# Side-chain swaps in a nanobody against a Spongiibacter HIT domain protein

The target is a HIT domain-containing protein from Spongiibacter.

Target sequence: MSDCIFCQIVAGQLPCHEVYRDDQLLCFMDIAPASNGHCLIIPHEHHDDIFTMSDTLLAAVNQFAGRLAPILKAHCQADGIGVHQLNGAAAGQTVFHYHMHLIPAYPGQSIQIHGRAQGDPQQLADNATALREALATGN

Starting nanobody, numbered sequentially along the chain: QLQLVESGGGLVQAGGSLRLSCTASGSSYAMGWFRQGPGKEREFVASIMVSDGLTYYVDSVKGRFTISRDNAKNTLYLQMNSLKSEDTAVYYCAAVAYEDNGPRLHWGKGTRVTVSS

The predicted pose of the binder on its target:
């Protein structure tokens, strides 16, 4: 049993503000958002990084990102969505369970992947509820 | 570094009760209890989200164990009722805290619970 936080979240052993779950993927709010609405997409399977992900699983992650991005953009009234991933410590990866960031972007605001403060818990919960609702209705 | 100190373990007869406590030295996002029985892998017992108090339990303890938290004291509790021999384990407190390198899972040293038949 590893100390991987994302595996514990996937297993339902640690809580998260869940946006979406299917048999391959989990999406949840980052607890230290780079901007309001910052969320993470992870596979249920543990892979440290992109280098052991299957083509099928990578495709599933990217297809879901394509579904979520317009919903997230509308919810946050964003001008764009930054899609980021870091693979390996040299690239700046700090949690070694493959994950893709979706980060709402606005003119003149830089995106900071590291060193972020913990977000407001109520806002995290409200965002997760709104996004989950929008995904369920296809909006 | 976040420090977690468990207490409340001991020897109890089947059908009895114990209350475990875990005091944290600082803030956390989520806290939980895990246990490791003799010759077994560490397994999830219960967890709680600090922000809204939502709780999660492994099926084998539902209805018997209750996780709770005193936010003012940074203290996590596990009330264990109707104890069974299968509940014999070292119980570990766990907490998730956000650090410079992202979220980190912290573990206590554990407290032993022995349920005799």
């Amino acid at each position: 049993m590893s100390d991987c936080i994302f595996c514990q979240i996937v297993a339902g052993q640690l809580p998260c503000h869940e946006v979406y779950r299917d048999d391959q993927l989990l999406c949840f709010m980052d607890i230290a958002p780079a901007s309001n609405g910052h969320c993470l997409i992870i596979p249920h399977e543990h892979h440290d990084d992109i280098f052991t992900m299957s083509d099928t699983l990578l495709a599933a992650v990217n297809q879901f990102a394509g579904r979520l991005a317009p919903i997230l953009k509308a919810h946050c009234q964003a001008d764009g969505i930054g899609v980021h991933q870091l693979n390996g410590a040299a690239a700046g990866q700090t949690v070694f369970h493959y994950h893709m960031h979706l980060i709402p972007a606005y003119p003149g605001q830089s995106i900071q992947i590291h060193g972020r403060a913990q977000g407001d818990p109520q806002q995290l919960a409200d965002n997760a509820t709104a996004l989950r609702e929008a995904l369920a209705t296809g909006n | 570094q976040l420090q977690l100190v468990e207490s409340g373990g001991g020897l109890v007869q089947a059908g009895g009760s114990l209350r475990l406590s875990c005091t944290a030295s600082g803030s956390s996002y989520a806290m939980g209890w895990f246990r490791q029985g003799p010759g077994k892998e560490r397994e999830f017992v219960a967890s709680i989200m600090v922000s809204d108090g939502l709780t999660y339990y492994v099926d084998s303890v539902k209805g018997r164990f209750t996780i709770s938290r005193d936010n003012a004291k940074n203290t996590l509790y596990l009330q264990m009722n109707s104890l069974k021999s299968e509940d014999t384990a070292v119980y570990y407190c766990a907490a998730v805290a956000y650090e410079d390198n992202g979220p980190r899972l912290h573990w206590g040293k554990g407290t032993r619970v022995t349920v005799s038949s």

All structures and outcomes here are computed predictions, and none has been verified by measurement.

## Round 1: S28T, P103L, R104K

Binder P103 rests on target I5 and V95, R104 grazes I5, and S28 has no stable contact. With the binder altered by S28T, P103L and R104K, its predicted grip stays about as it was.

L103 shifts to target I31, while binder Y98 loses its contact there, so gains and losses may cancel. The starting design remains the parent sequence, on which further swaps are made.

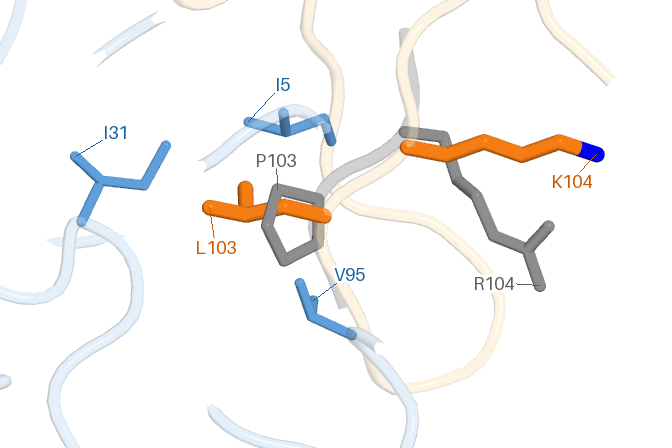
P103L and R104K near target I5, I31 and V95, with old side chains gray, new ones orange and target residues blue. Only one of the repeated predictions is pictured each time, with dashes for its possible hydrogen bonds; the description keeps to bonds found in a majority of the models.

## Round 2: S47H, Y98D, N101H

Binder S47 hydrogen-bonds to the backbone of target Q13, Y98 lies against target I31 and A32, and the N101 backbone bonds to target T94. By the model's reckoning, the S47H, Y98D, N101H variant is a far weaker binder than the parent sequence.

No reliable pose emerges. Histidine may crowd the serine's site, or aspartate may put a charge against nonpolar surface, but the effects cannot be separated.

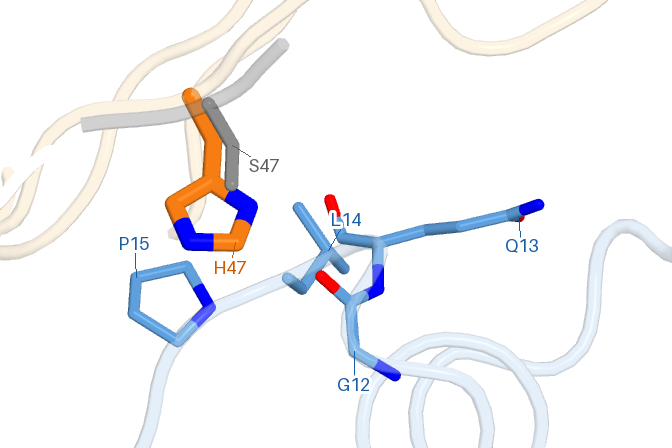
S47H beside target G12, Q13, L14 and P15.

## Round 3: Y98F

Y98F removes the hydroxyl from the binder ring that meets target I31 and A32. The resulting interface is predicted to be about equal to that of the parent sequence.

F98 keeps both contacts and adds target Q118, suggesting that the hydroxyl is dispensable here. The swap is not carried forward.

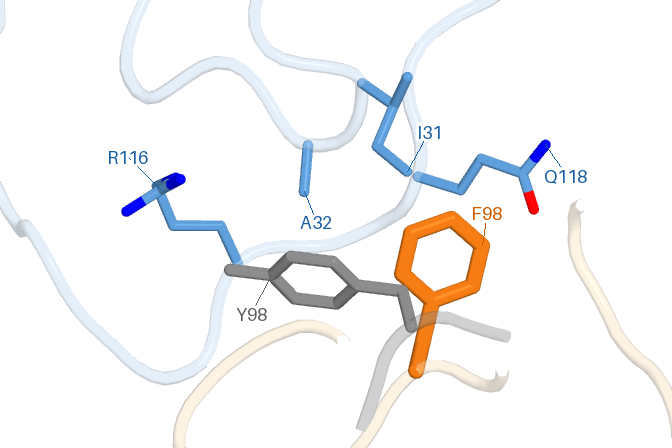
Y98F with target I31, A32, R116 and Q118.

## Round 4: S28A, N101G, G102A

Binder N101 bonds through its backbone to target T94, which G102 only brushes, and S28 has no steady partner. With S28A, N101G and G102A in place, predicted binding stays roughly level.

G101 and A102 touch the target only lightly around T94, and A28 makes no lasting contact. The asparagine seems to contribute little in this setting. The parent sequence is unchanged.

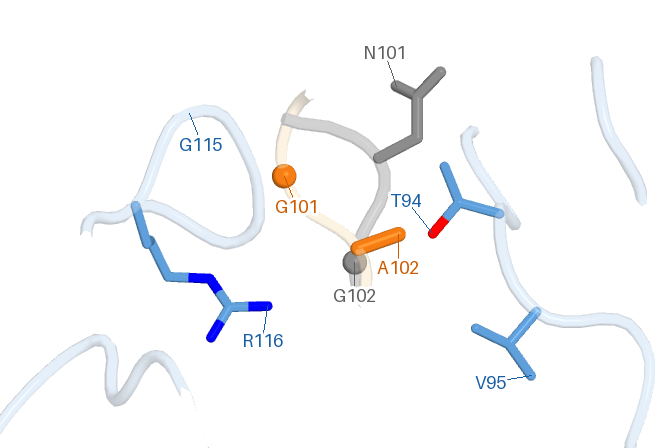
N101G and G102A near target T94, V95 and G115, with the old binder laid onto the new pose.

## Round 5: M49V, Y56F, P103K

Binder M49 spans target P15, C16 and H17, Y56 also meets P15, and P103 sits on target I5 and V95. One would expect the M49V, Y56F, P103K variant to bind far more weakly than the parent sequence.

The variant cannot be placed with confidence. Shorter reach at position 49 and a lysine charge on a hydrophobic patch are both plausible causes.

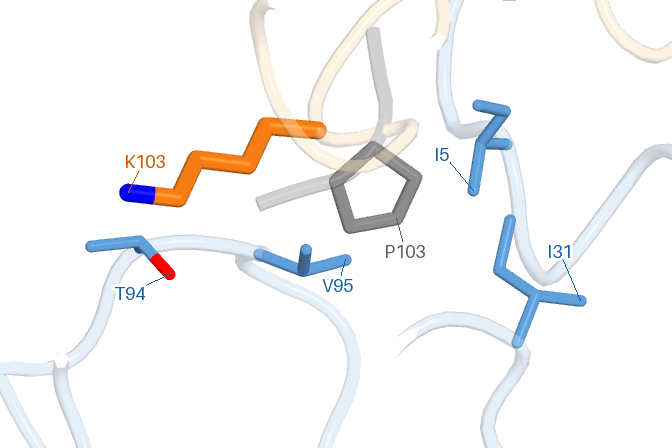
P103K among target I5, I31, T94 and V95.

## Round 6: I48W, D100S, P103V

Binder I48 and D100 just reach target P15 and G115, respectively, while P103 contacts target I5 and V95. Altering the binder by I48W, D100S and P103V loosens its modelled grip.

The pose is uncertain, so contacts offer no explanation. The bulky tryptophan might disturb its binder neighbours S47 and M49, though its effect is not isolated.

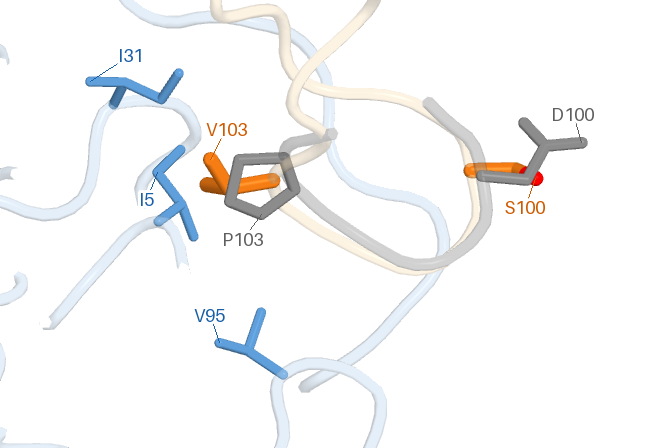
P103V and D100S, shown with target I5, I31 and V95.

## Round 7: M49V

M49V alone shortens the binder side chain lying along target P15, C16 and H17. The model rates this variant a weaker binder than the parent sequence.

There is no dependable pose, but a short, branched valine probably cannot cover the stretch that methionine does. This swap may therefore explain part of the loss in round 5.

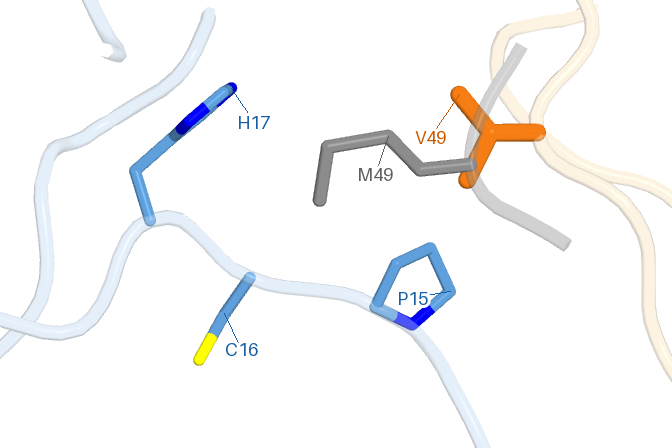
M49V beside target P15, C16 and H17.

## Round 8: M49R

M49R replaces the same methionine, against target P15, C16 and H17, with a long, charged residue. The computed interface is likely better than that of the parent sequence.

R49 stays against target P15 and forms a hydrogen bond to the C16 backbone. Binder Y29 also gains target P15, and binder L105 gains target D3. Arginine's aliphatic stem probably preserves some packing while its tip donates a bond that methionine cannot. M49R enters the parent sequence.

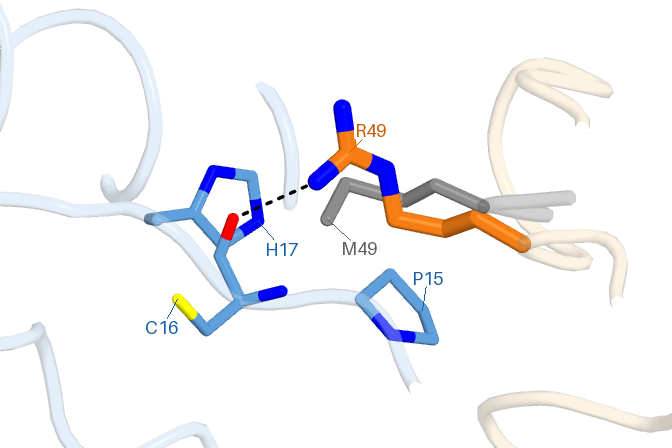
M49R beside target P15, C16 and H17.

## Round 9: A30K

The methyl group of binder A30 sits against target P15. With A30K in place, predicted binding falls sharply.

The model finds no convincing pose. Lysine probably does not fit where alanine lies so close to the target, and A30 is retained.

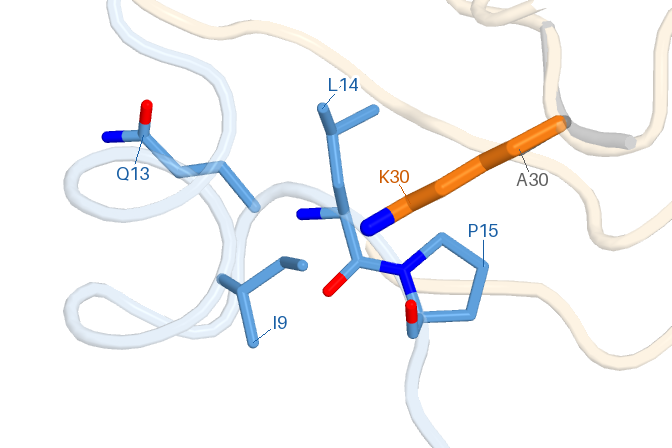
A30K near target I9, Q13, L14 and P15, with the variant laid onto the earlier design's pose.

## Round 10: S28A, E99S, P103I

Binder P103 lies on target I5 and V95, whereas S28 and E99 have no consistent contacts. One would expect the S28A, E99S, P103I variant to bind far more tightly than the parent sequence.

I103 nestles against target F6 and I31, A28 skims target Q118, and S99 has no steady partner. Binder Y29 and R49 both gain packing against target H17, and N101 shifts its packing from target T94 to H114. Binder Y98 and L105 release target I31 and D3, respectively.

Isoleucine may fill the hydrophobic patch better than proline, but no swap is isolated. Leucine and valine at 103 brought no gain in other combinations, so shape or context probably matters too, as might removing the E99 charge. All three swaps join the parent sequence.

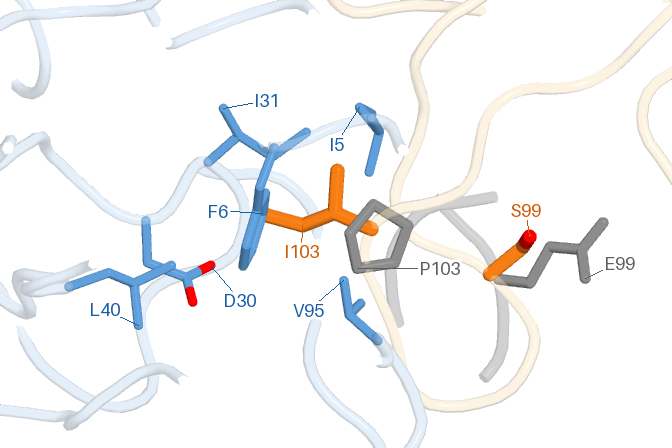
P103I and E99S, shown with target I5, F6, I31 and V95.

## Round 11: Y29W

Binder Y29 now contacts target P15, C16, H17 and I31, and hydrogen-bonds to H17. The binder is altered by Y29W, and its predicted grip is greatly loosened.

W29 meets target H17, I31 and Q118 but gives up P15, C16 and the hydrogen bond. Binder R49 also loses its bond to target C16. The larger ring, lacking tyrosine's hydroxyl, appears to upset both residues, and new polar contacts elsewhere do not compensate.

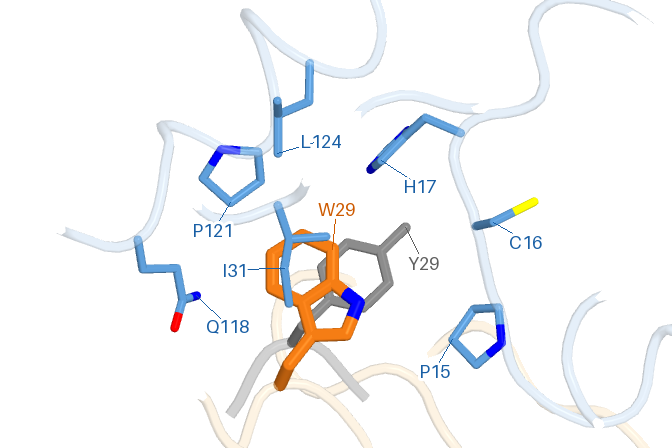
Y29W among target P15, C16, H17, I31 and Q118.

## Round 12: R49M

R49M restores methionine where binder R49 leans on target P15 and H17 and bonds to the C16 backbone. By the model's reckoning, this variant is a much weaker binder than the parent sequence.

M49 touches all three residues without making the bond, and binder Y29 loses its hold on target P15 and H17. This suggests that arginine both anchors itself and helps position the tyrosine.

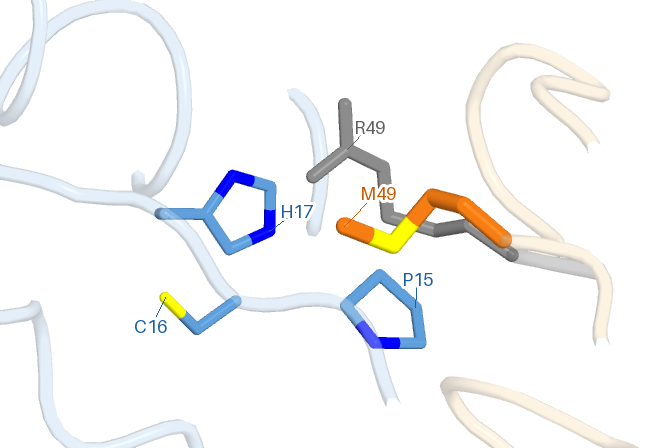
R49M beside target P15, C16 and H17.

## Round 13: S47T, R49T, Y56R

Binder S47 and R49 bond to the target backbone at Q13 and C16, respectively, and Y56 rests on target P15. With S47T, R49T and Y56R, the modelled interface is likely far worse than that of the parent sequence.

T47 keeps its bond, and T49 and R56 still meet target P15, but T49 reaches neither C16 nor H17. Binder N101 and I103 also lose contacts. Lost reach at 49 would fit rounds 7 and 12, although the other swaps may contribute.

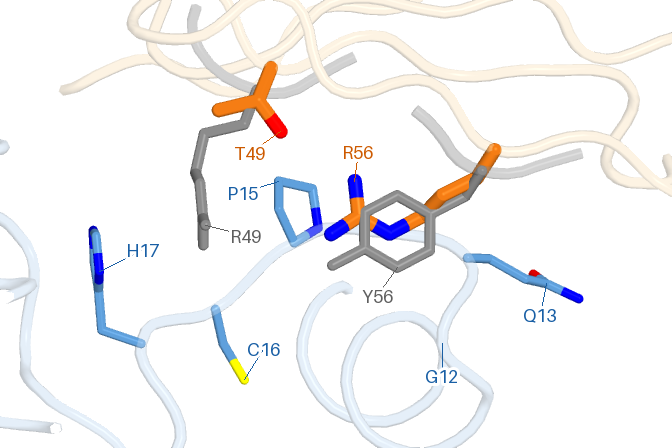
Y56R and R49T near target Q13, P15, C16 and H17.

## Round 14: A28R, Y29M, A97M

Binder Y29 covers target P15 to H17 and I31, while A28 and A97 make only glancing contacts around target Q118. The A28R, Y29M, A97M variant is expected to bind far more weakly than the parent sequence.

Its placement is unresolved. Losing tyrosine's ring and hydroxyl is a plausible cause, and enlarging the two alanines may add crowding.

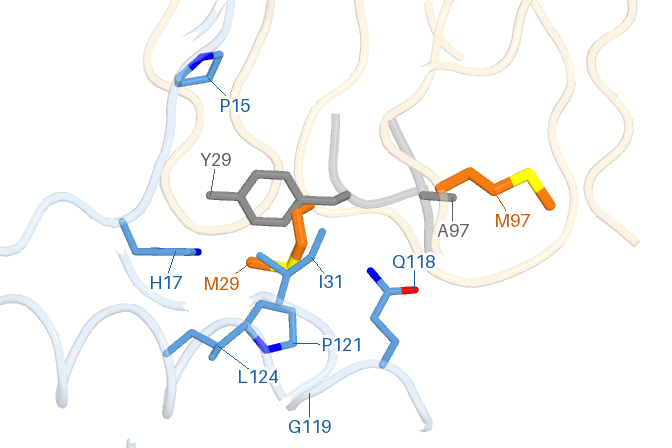
Y29M and A97M with target P15, H17, I31 and Q118.

## Round 15: V96D, D100Q, G102L

Binder V96 presses against target I5 and L14, while D100 and G102 lightly touch the region around target T94. With V96D, D100Q and G102L in place, computed binding falls steeply.

No trustworthy pose results. Burying aspartate between hydrophobic side chains is probably costly, and replacing glycine may also restrict the loop.

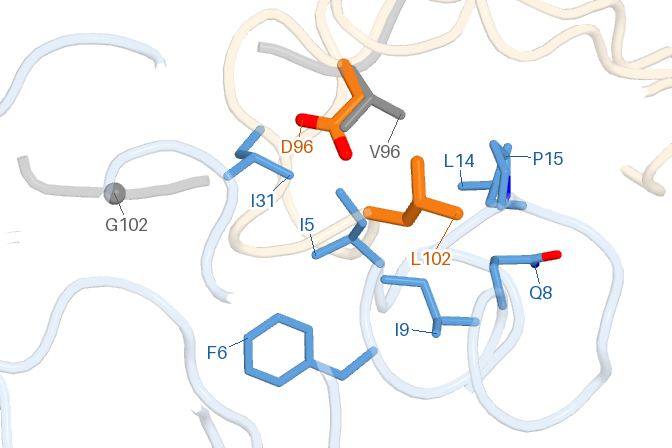
V96D and G102L near target I5, F6, L14 and I31, with the variant laid onto the earlier design's pose.

## Round 16: A28T, Y98F, R104K

In the parent sequence, A28 grazes target Q118, Y98 lies against target A32 and R116, and R104 bonds to the backbone of target T94. Altering the binder by A28T, Y98F and R104K loosens its predicted grip.

T28 and K104 have no stable contacts, F98 trades target R116 for Q118, and binder N101 loses target H114 and G115. Y98F and R104K seemed tolerated earlier, before the R116 contact and the R104 bond existed, so their cost may depend on context. The swaps are not kept.

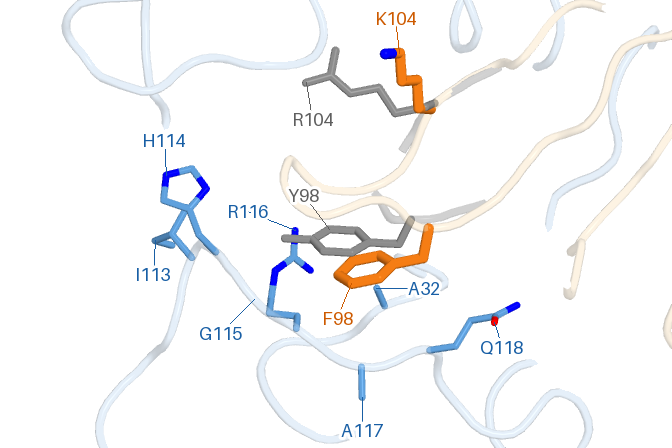
Y98F and R104K with target A32, H114, G115, R116 and Q118.

## The resulting design

The best design is that of round 10, which carries S28A, M49R, E99S and P103I. It has a confidently modelled interface and is predicted to bind far better than the start.

Final sequence: QLQLVESGGGLVQAGGSLRLSCTASGSAYAMGWFRQGPGKEREFVASIRVSDGLTYYVDSVKGRFTISRDNAKNTLYLQMNSLKSEDTAVYYCAAVAYSDNGIRLHWGKGTRVTVSS

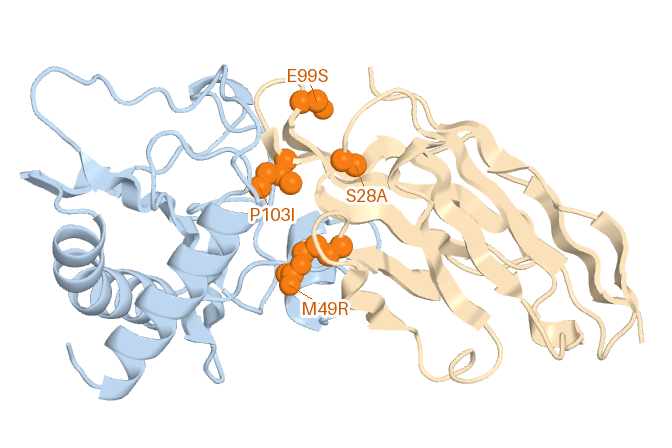
The final complex, with the target pale blue, the binder pale orange and side chains that differ from the start as orange spheres.

## What the predictions favor

The predictions favor a binder that combines packing with hydrogen bonds along target Q13 to H17. Single swaps support arginine at binder position 49, long enough to bond to the target C16 backbone, tyrosine at 29, bonded to target H17, and a small alanine at 30 against target P15. Binder S47 adds a bond to the target Q13 backbone.

Combined swaps suggest, less firmly, that target I5, F6, L14 and I31 suit branched hydrophobic residues, with valine at binder position 96 and isoleucine at 103. In the final context, binder Y98 and R104 also appear worth keeping, for ring packing and a bond to the target backbone.

The predictions disfavor short side chains at 49, tryptophan at 29 and a long, charged residue at 30. Charges at 96, 98 or 103 are probably also best avoided, although each appears only alongside other swaps.